# Side-chain swaps in a nanobody modelled against a phage integrase SAM-like domain

The starting design was a 114-residue nanobody (VHH), modelled against a largely helical surface of a phage integrase SAM-like domain-containing protein from Bacillaceae.

Target sequence: MQLEETIEEYFYHCMDKGFTPKIMKNKRQEIKQIKEFLQEKRGIRELESISVHDLKAYIRLKQKSGLKLEGIVSMWKIIAAFFSWCEKKEYIKENIAKKWKHQRRLIRF

Starting nanobody: QVQLQESGGGLVQAGGSLRLSCAASGSIFSLYLMGWYRQAPGKQREFVAISSGERTSYAGSVKGRFTISRDNAKNTVYLQMNSLEPEDTAVYYCNVISVSAEYWGQGTQVTVSA

In silico complex, binder last:
Amino acid sequence: MQLEETIEEYFYHCMDKGFTPKIMKNKRQEIKQIKEFLQEKRGIRELESISVHDLKAYIRLKQKSGLKLEGIVSMWKIIAAFFSWCEKKEYIKENIAKKWKHQRRLIRF
Amino acid sequence: QVQLQESGGGLVQAGGSLRLSCAASGSIFSLYLMGWYRQAPGKQREFVAISSGERTSYAGSVKGRFTISRDNAKNTVYLQMNSLEPEDTAVYYCNVISVSAEYWGQGTQVTVSA
């Protein structure tokens, strides 16, 4: 299942739910960044190829780039919502964003 | 780079019709989400209609009156607006969105008089 096509289907779902353009812009910007990371730095173009290790690597990259804790929490909520939707659609068997307990400990509220 | 050019706005009496067009310059639209938003004075921009190429969806306030359509050969999306009401008065914006980019048109004014 192609990652880019799955993301566009998710955007249709979000727009159909009535999210404002500002909310949609934030979702698109954050999801675009992780998509580019997965494709360009990890060689991943299919949804099923994404592992917990890839998500951990992305979080660490954003932390090292100087993104503040509040920004990392906001970013992760957006990313986790996408994977939760993928799980509900049965495109993946498990929400890999929820399985990484070390990321939860790094992202404290 | 994609540029969006809207047309077809104007002044119309209640009960009338208008057809908005949005022509895109640039890349292929076959996989992009294309839609329409509107903004009345003093209000937030709100969803009107969206097309994924396979599916269409509408805001509840315009269902049955508005129809979105696409002509991929012309890179153009249309909004047919029938049975117009004064509450439809707004600037209407064409929107094209993909994972990689988001584009907005300049907006076209639709004014519906009583």

Residues are numbered sequentially along each chain, not by an antibody scheme. All structures and binding outcomes here came from computation rather than measurement.

The nanobody's CDR1 and CDR2 gathered around target Phe11, Tyr12, Met15 and Asp16. In CDR3, Val99 lay among target Glu4, Ile7, Phe11, Lys32 and Lys35, while Ile97, Ser100 and Glu102 met target Arg28. Framework residues Tyr37, Arg45 and Trp104 covered target Pro21.

Every swap was made in the nanobody. Each candidate was built from and compared with the reference, the best design at that point, which was initially the starting design.

## 1. Ser57 to Tyr

As a variant of the reference, Ser57 to Tyr was predicted to be a much weaker binder. In CDR2, the serine had touched and hydrogen-bonded to target Asp16. With tyrosine, no reliable binding arrangement emerged, perhaps because the ring was too large for the space. Ser57 stayed.

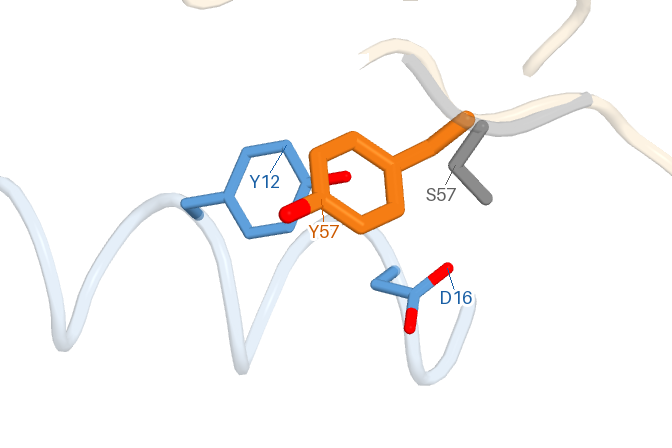
Ser57 to Tyr is overlaid on the earlier pose near target Tyr12 and Asp16, with the old side chain gray, the new one orange and target residues blue. These views use one predicted model apiece and draw its polar contacts as dashes; the text goes by what most predictions agree on, which may be fewer bonds.

## 2. Leu31 to Met, Ser52 to Val and Ser98 to His

The next candidate combined Leu31 to Met, Ser52 to Val and Ser98 to His, which greatly hurt predicted binding. Ser52 in CDR2 had rested against target Tyr12. Leu31 in CDR1 had grazed target Glu8, and Ser98 in CDR3 had grazed target Glu8, Phe11 and Arg28. The candidate could not be placed with confidence, and no single swap could be blamed. All three were dropped.

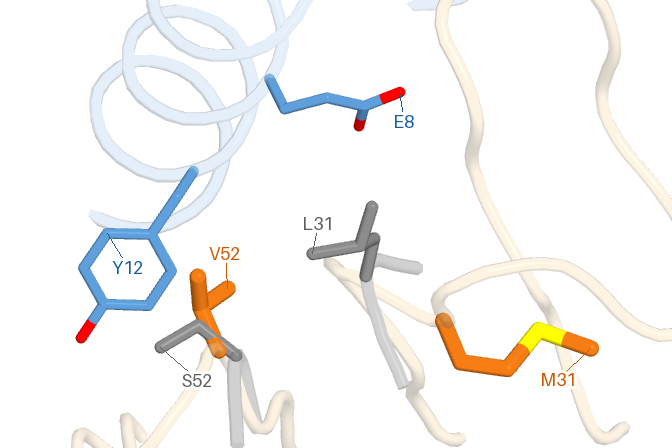
Ser52 to Val and Leu31 to Met are shown with target Glu8 and Tyr12.

## 3. Leu31 to Ser, Ser52 to Arg and Val99 to Ile

After Leu31 to Ser, Ser52 to Arg and Val99 to Ile, predicted binding improved. Arg52 kept the contact with target Tyr12 and added salt bridges to Glu5 and Glu9, setting a positive charge against an acidic stretch of helix. Ile99 retained the valine's partners, also reached target Glu8 and Ile31, and formed a backbone hydrogen bond to Glu8. Ser31 made no lasting contact.

Elsewhere, nanobody Leu33 reached target Met15, Ile50 reached target Asp16, and Ser57 hydrogen-bonded to target Tyr12. Nanobody Ser100 lost its backbone hydrogen bonds to target Arg28 and Lys32, and Glu102 fitted less closely against Arg28. Charge pairing and fuller packing were both plausible contributors, but the swaps were not separated. This candidate became the reference.

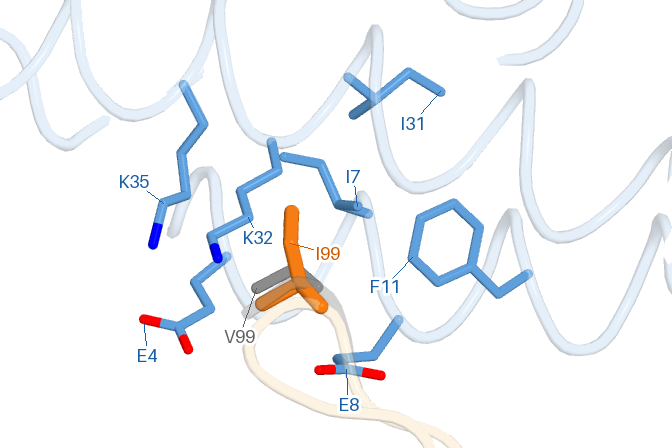
Val99 to Ile is shown among target Glu4, Ile7, Glu8, Phe11, Ile31, Lys32 and Lys35.

## 4. Arg55 to Ser

The candidate carrying Arg55 to Ser was expected to bind far more weakly than the reference. This CDR2 arginine had formed a salt bridge with target Glu9 and lain against Tyr12. Serine has neither the charge nor the reach, which may explain why the complex became uncertain. Arg55 was retained.

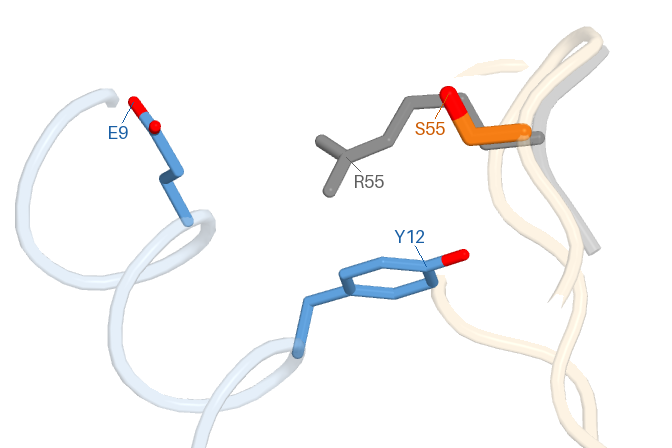
Arg55 to Ser is shown with target Glu9 and Tyr12.

## 5. Ile99 to Leu

Changing Ile99 to Leu severely harmed modelled binding. The CDR3 isoleucine had nestled among target Ile7, Phe11, Ile31 and the surrounding charged side chains, whereas leucine yielded no dependable pose. The two are equal in size, but isoleucine, like the earlier valine, branches at the beta carbon. Shape therefore seemed to matter beyond hydrophobicity. Ile99 stayed.

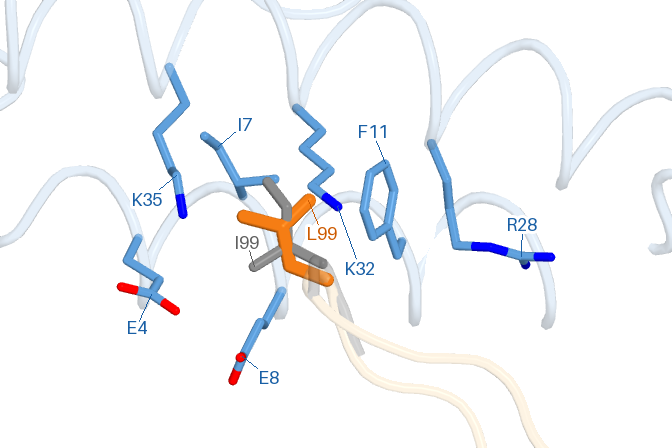
Ile99 to Leu is shown with nearby target residues, including Ile7, Glu8, Phe11 and Arg28.

## 6. Ile50 to Tyr

Predicted binding deteriorated sharply after Ile50 to Tyr. The CDR2 isoleucine had sat against target Tyr12, Met15 and Asp16. The candidate had no well-defined placement, suggesting that a long aromatic side chain crowded this part of the helix. The reference was unchanged.

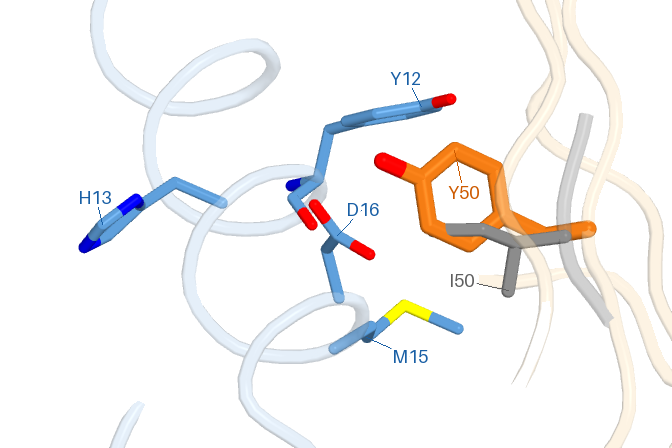
Ile50 to Tyr is overlaid on the earlier pose beside target Tyr12, His13, Met15 and Asp16.

## 7. Ile99 to Pro

Relative to the reference, Ile99 to Pro gave a far weaker predicted binder. Besides its side-chain contacts, Ile99 had made a backbone hydrogen bond to target Glu8. Proline offers less reach, lacks a backbone NH and constrains the loop, any of which could account for the lack of a credible pose. The swap was discarded.

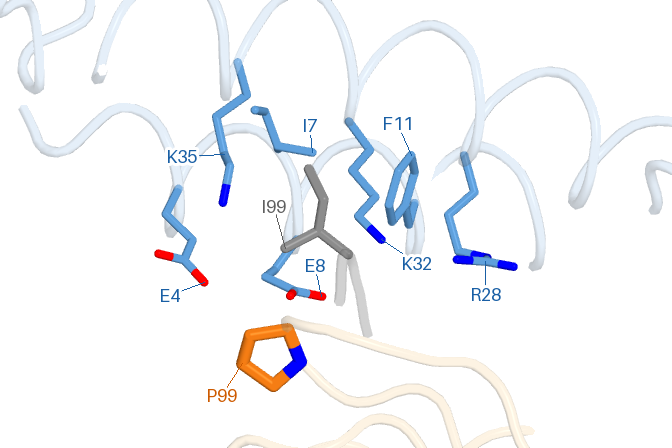
Ile99 to Pro is overlaid on the earlier pose near target residues including Ile7, Glu8, Phe11 and Lys35.

## 8. Arg55 to His

Next came Arg55 to His, which badly hurt predicted binding. No trustworthy complex replaced the one in which arginine met target Glu9 and Tyr12. Histidine is shorter and mostly uncharged at neutral pH, so this result, like that for serine, pointed to a need for a long, positive side chain. Arg55 remained.

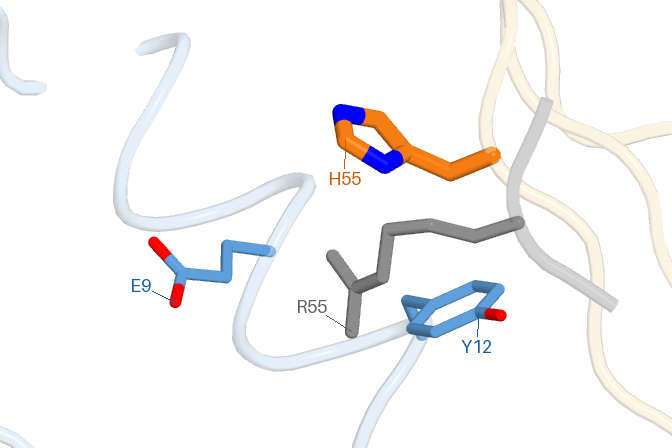
Arg55 to His is shown beside target Glu9 and Tyr12.

## 9. Gly53 to Tyr

With Gly53 to Tyr, computed binding improved. The CDR2 glycine had made no persistent target contact, and the tyrosine only brushed target Glu5. So light a contact did not explain the gain, although replacing a flexible glycine may have steadied the loop. This candidate became the reference.

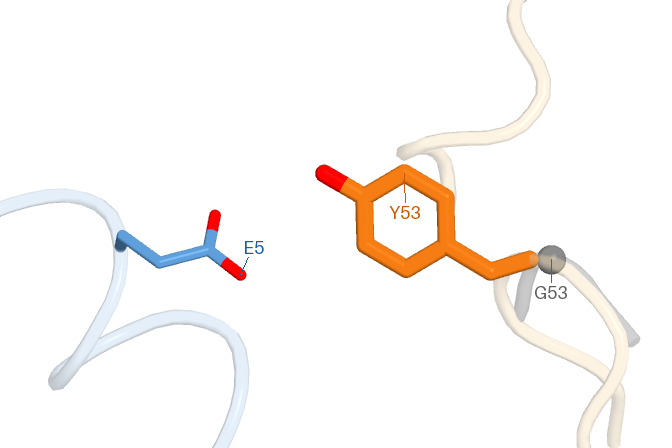
Gly53 to Tyr is shown with target Glu5.

## 10. Ile97 to Asn, Ile99 to Leu and Glu102 to Lys

The variant combining Ile97 to Asn, Ile99 to Leu and Glu102 to Lys was predicted to be a much weaker binder. These CDR3 swaps put a polar group where Ile97 had met target Met15, reshaped residue 99, and reversed the charge that had paired with target Arg28. The pose became unreliable. Leu99 alone had already had that effect in an earlier reference, so the other swaps could not be judged. None was kept.

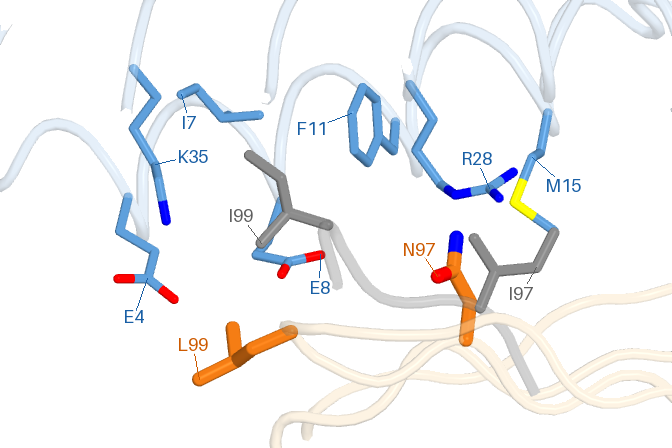
Ile99 to Leu and Ile97 to Asn are overlaid on the earlier pose near target residues including Ile7, Phe11, Met15 and Arg28.

## 11. Leu33 to Tyr

Swapping Leu33 to Tyr strongly impaired expected binding. This CDR1 leucine had fitted against target Phe11, Tyr12 and Met15, a hydrophobic patch suited to an aliphatic side chain. Tyrosine left the placement unresolved, possibly because its ring and hydroxyl could not be accommodated. Leu33 stayed.

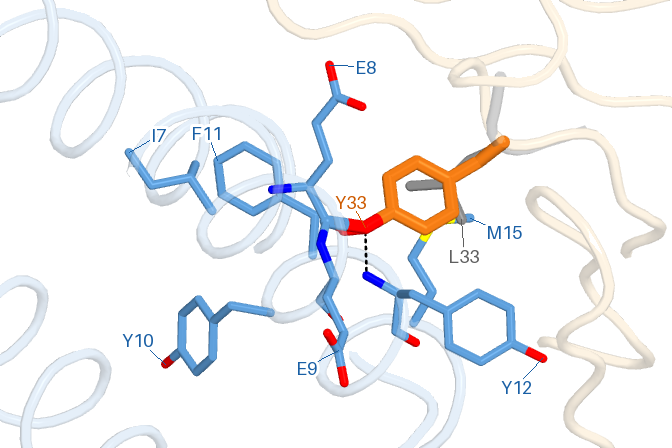
Leu33 to Tyr is shown with nearby target residues, including Glu8, Phe11, Tyr12 and Met15.

## 12. Arg52 to Ile

Modelled binding fell steeply after Arg52 to Ile. The arginine had formed salt bridges with target Glu5 and Glu9 while lying along Glu8 and Tyr12. Isoleucine cannot pair with these acids, and no convincing pose was found. Since the starting design had accommodated serine here, an ill-suited branched hydrophobic group may have compounded the loss of charge. Arg52 was retained.

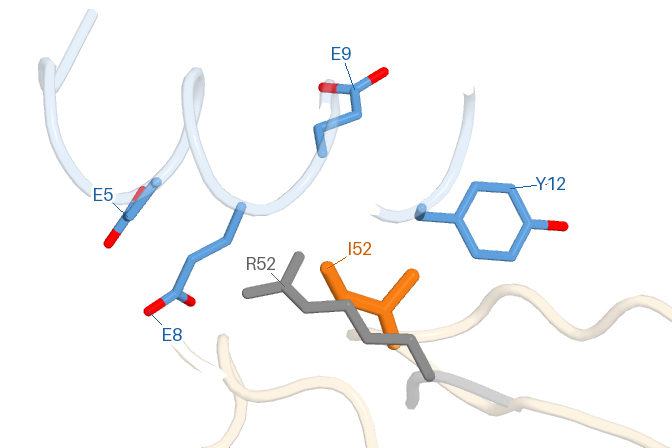
Arg52 to Ile is shown with target Glu5, Glu8, Glu9 and Tyr12.

## 13. Ser51 to Lys

As a variant of the reference, Ser51 to Lys was a far weaker binder in the prediction. The CDR2 serine had only skimmed target Tyr12, yet the candidate lacked a settled pose. The contacts offered little explanation, though a long, charged side chain might have disturbed the loop. The swap was dropped.

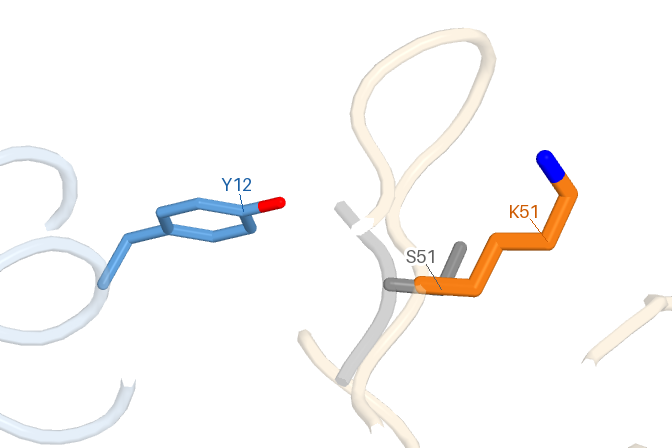
Ser51 to Lys is overlaid on the earlier pose near target Tyr12.

## 14. Ser57 to Gly

The following swap, Ser57 to Gly, made little difference to predicted binding. Serine had hydrogen-bonded to target Tyr12 through both backbone and side chain, and had contacted Asp16. Glycine only lightly touched those residues, while nanobody Phe47 gained a contact with target Gly18. Alongside the tyrosine result, this suggested that small size mattered more here than the hydrogen bonds. The reference kept Ser57.

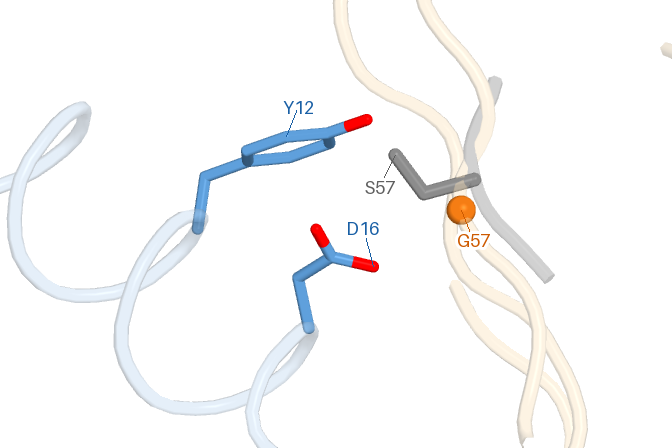
Ser57 to Gly is shown with target Tyr12 and Asp16.

## 15. Ile50 to Leu

After Ile50 to Leu, computed binding remained comparable. Leucine preserved the contacts with target Tyr12 and Met15 but lost that with Asp16, and nanobody Leu33 gained one with target Glu8. This site apparently accepted either branching pattern in a medium-sized aliphatic residue, although it had not accepted tyrosine. Ile50 stayed in the reference.

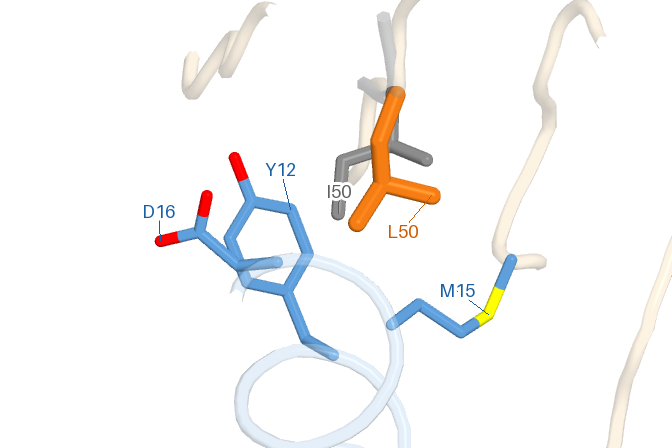
Ile50 to Leu is shown with target Tyr12, Met15 and Asp16.

## 16. Ile97 to Phe

The candidate with Ile97 to Phe was predicted to be a much stronger binder. In the reference, this CDR3 isoleucine had contacted only target Met15. Phenylalanine also reached target Phe11, Met24 and Arg28, and its ring probably filled a largely hydrophobic space that isoleucine had left open.

The backbones of nanobody Ile99 and Ser100 gained hydrogen bonds to target Arg28, which lost its salt bridge with nanobody Glu102. Contacts of nanobody Tyr37 with target Met15 and of nanobody Ile50 with target Asp16 also disappeared. This candidate became the reference.

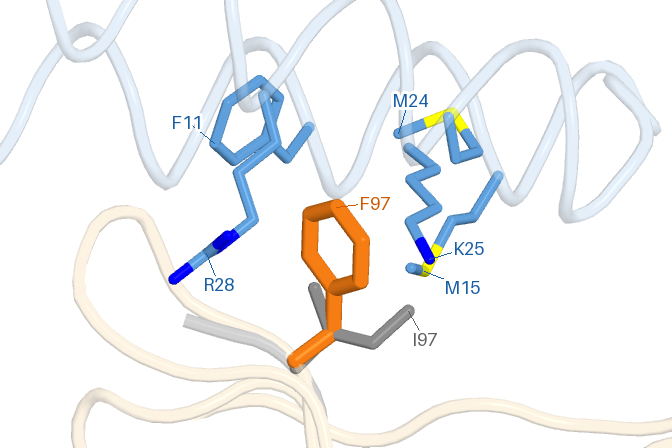
Ile97 to Phe is shown among target Phe11, Met15, Met24, Lys25 and Arg28.

## 17. Asn95 to Leu

Changing Asn95 to Leu left expected binding about the same. At the base of CDR3, asparagine had made only glancing contact with target Met15. Leucine pressed against it more fully, but nanobody Leu33 lost its own contact with that methionine, so the changes may have offset each other. Asn95 was retained.

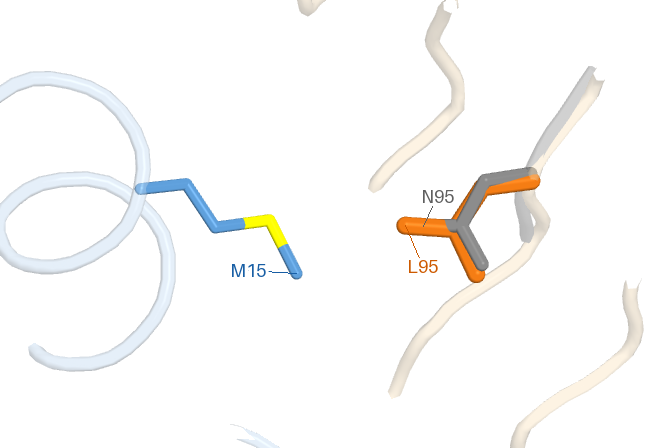
Asn95 to Leu is shown with target Met15.

## 18. Asn95 to Phe

Predicted binding stayed comparable after Asn95 to Phe. The ring made firmer contact with target Met15 than asparagine had. Nanobody Phe47 also reached Met15, while nanobody Tyr37 met target Thr20 and hydrogen-bonded to the backbone of target Phe19. These additions brought no clear benefit, perhaps because Met15 was already well covered. The reference was unchanged.

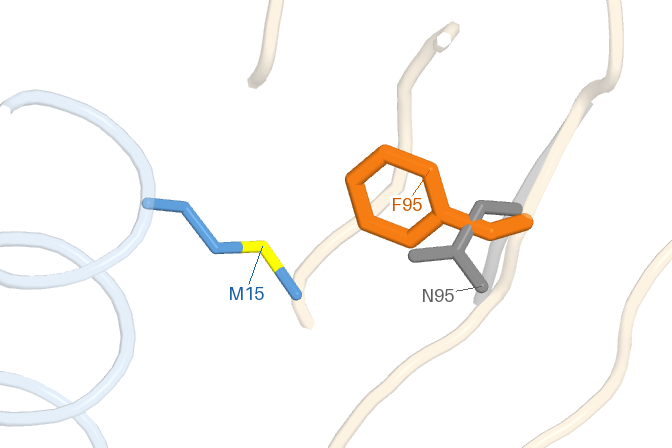
Asn95 to Phe is shown with target Met15.

## The final design and the target's preferences

The best design was candidate 16, which carried Leu31 to Ser, Ser52 to Arg, Gly53 to Tyr, Ile97 to Phe and Val99 to Ile. Its interface was modelled with confidence, and its predicted binding was far better than that of the starting design.

Final nanobody: QVQLQESGGGLVQAGGSLRLSCAASGSIFSSYLMGWYRQAPGKQREFVAISRYERTSYAGSVKGRFTISRDNAKNTVYLQMNSLEPEDTAVYYCNVFSISAEYWGQGTQVTVSA

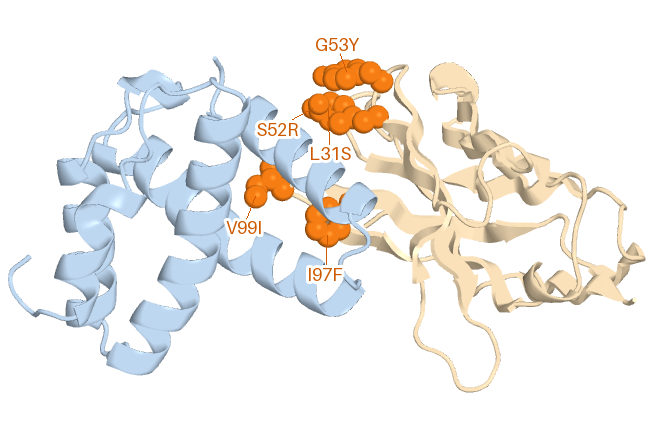
The whole final complex is shown with the target pale blue, the nanobody pale orange and side chains that differ from the start as orange spheres.

The predictions favored hydrophobic side chains of particular shapes against the target's helices. Nanobody position 97 did best with phenylalanine among target Phe11, Met15, Met24 and Arg28. Position 99 suited a beta-branched residue, isoleucine in the final design, beside target Ile7, Phe11 and Ile31. Leucine at 33 and isoleucine or leucine at 50 covered target Tyr12 and Met15. Around this core, the CDR3 backbone hydrogen-bonded to target Arg28, and framework residues covered target Pro21.

Facing target Glu5 and Glu9, the predictions favored arginine at nanobody positions 52 and 55, where both also lay against target Tyr12. Tyrosine was preferred to glycine at 53, for unclear reasons. Position 57 suited a small residue, and extra hydrophobic bulk at 95 offered no evident advantage. The models argued against tyrosine at 33, 50 or 57, lysine at 51, leucine or proline at 99, and giving up either of those arginines.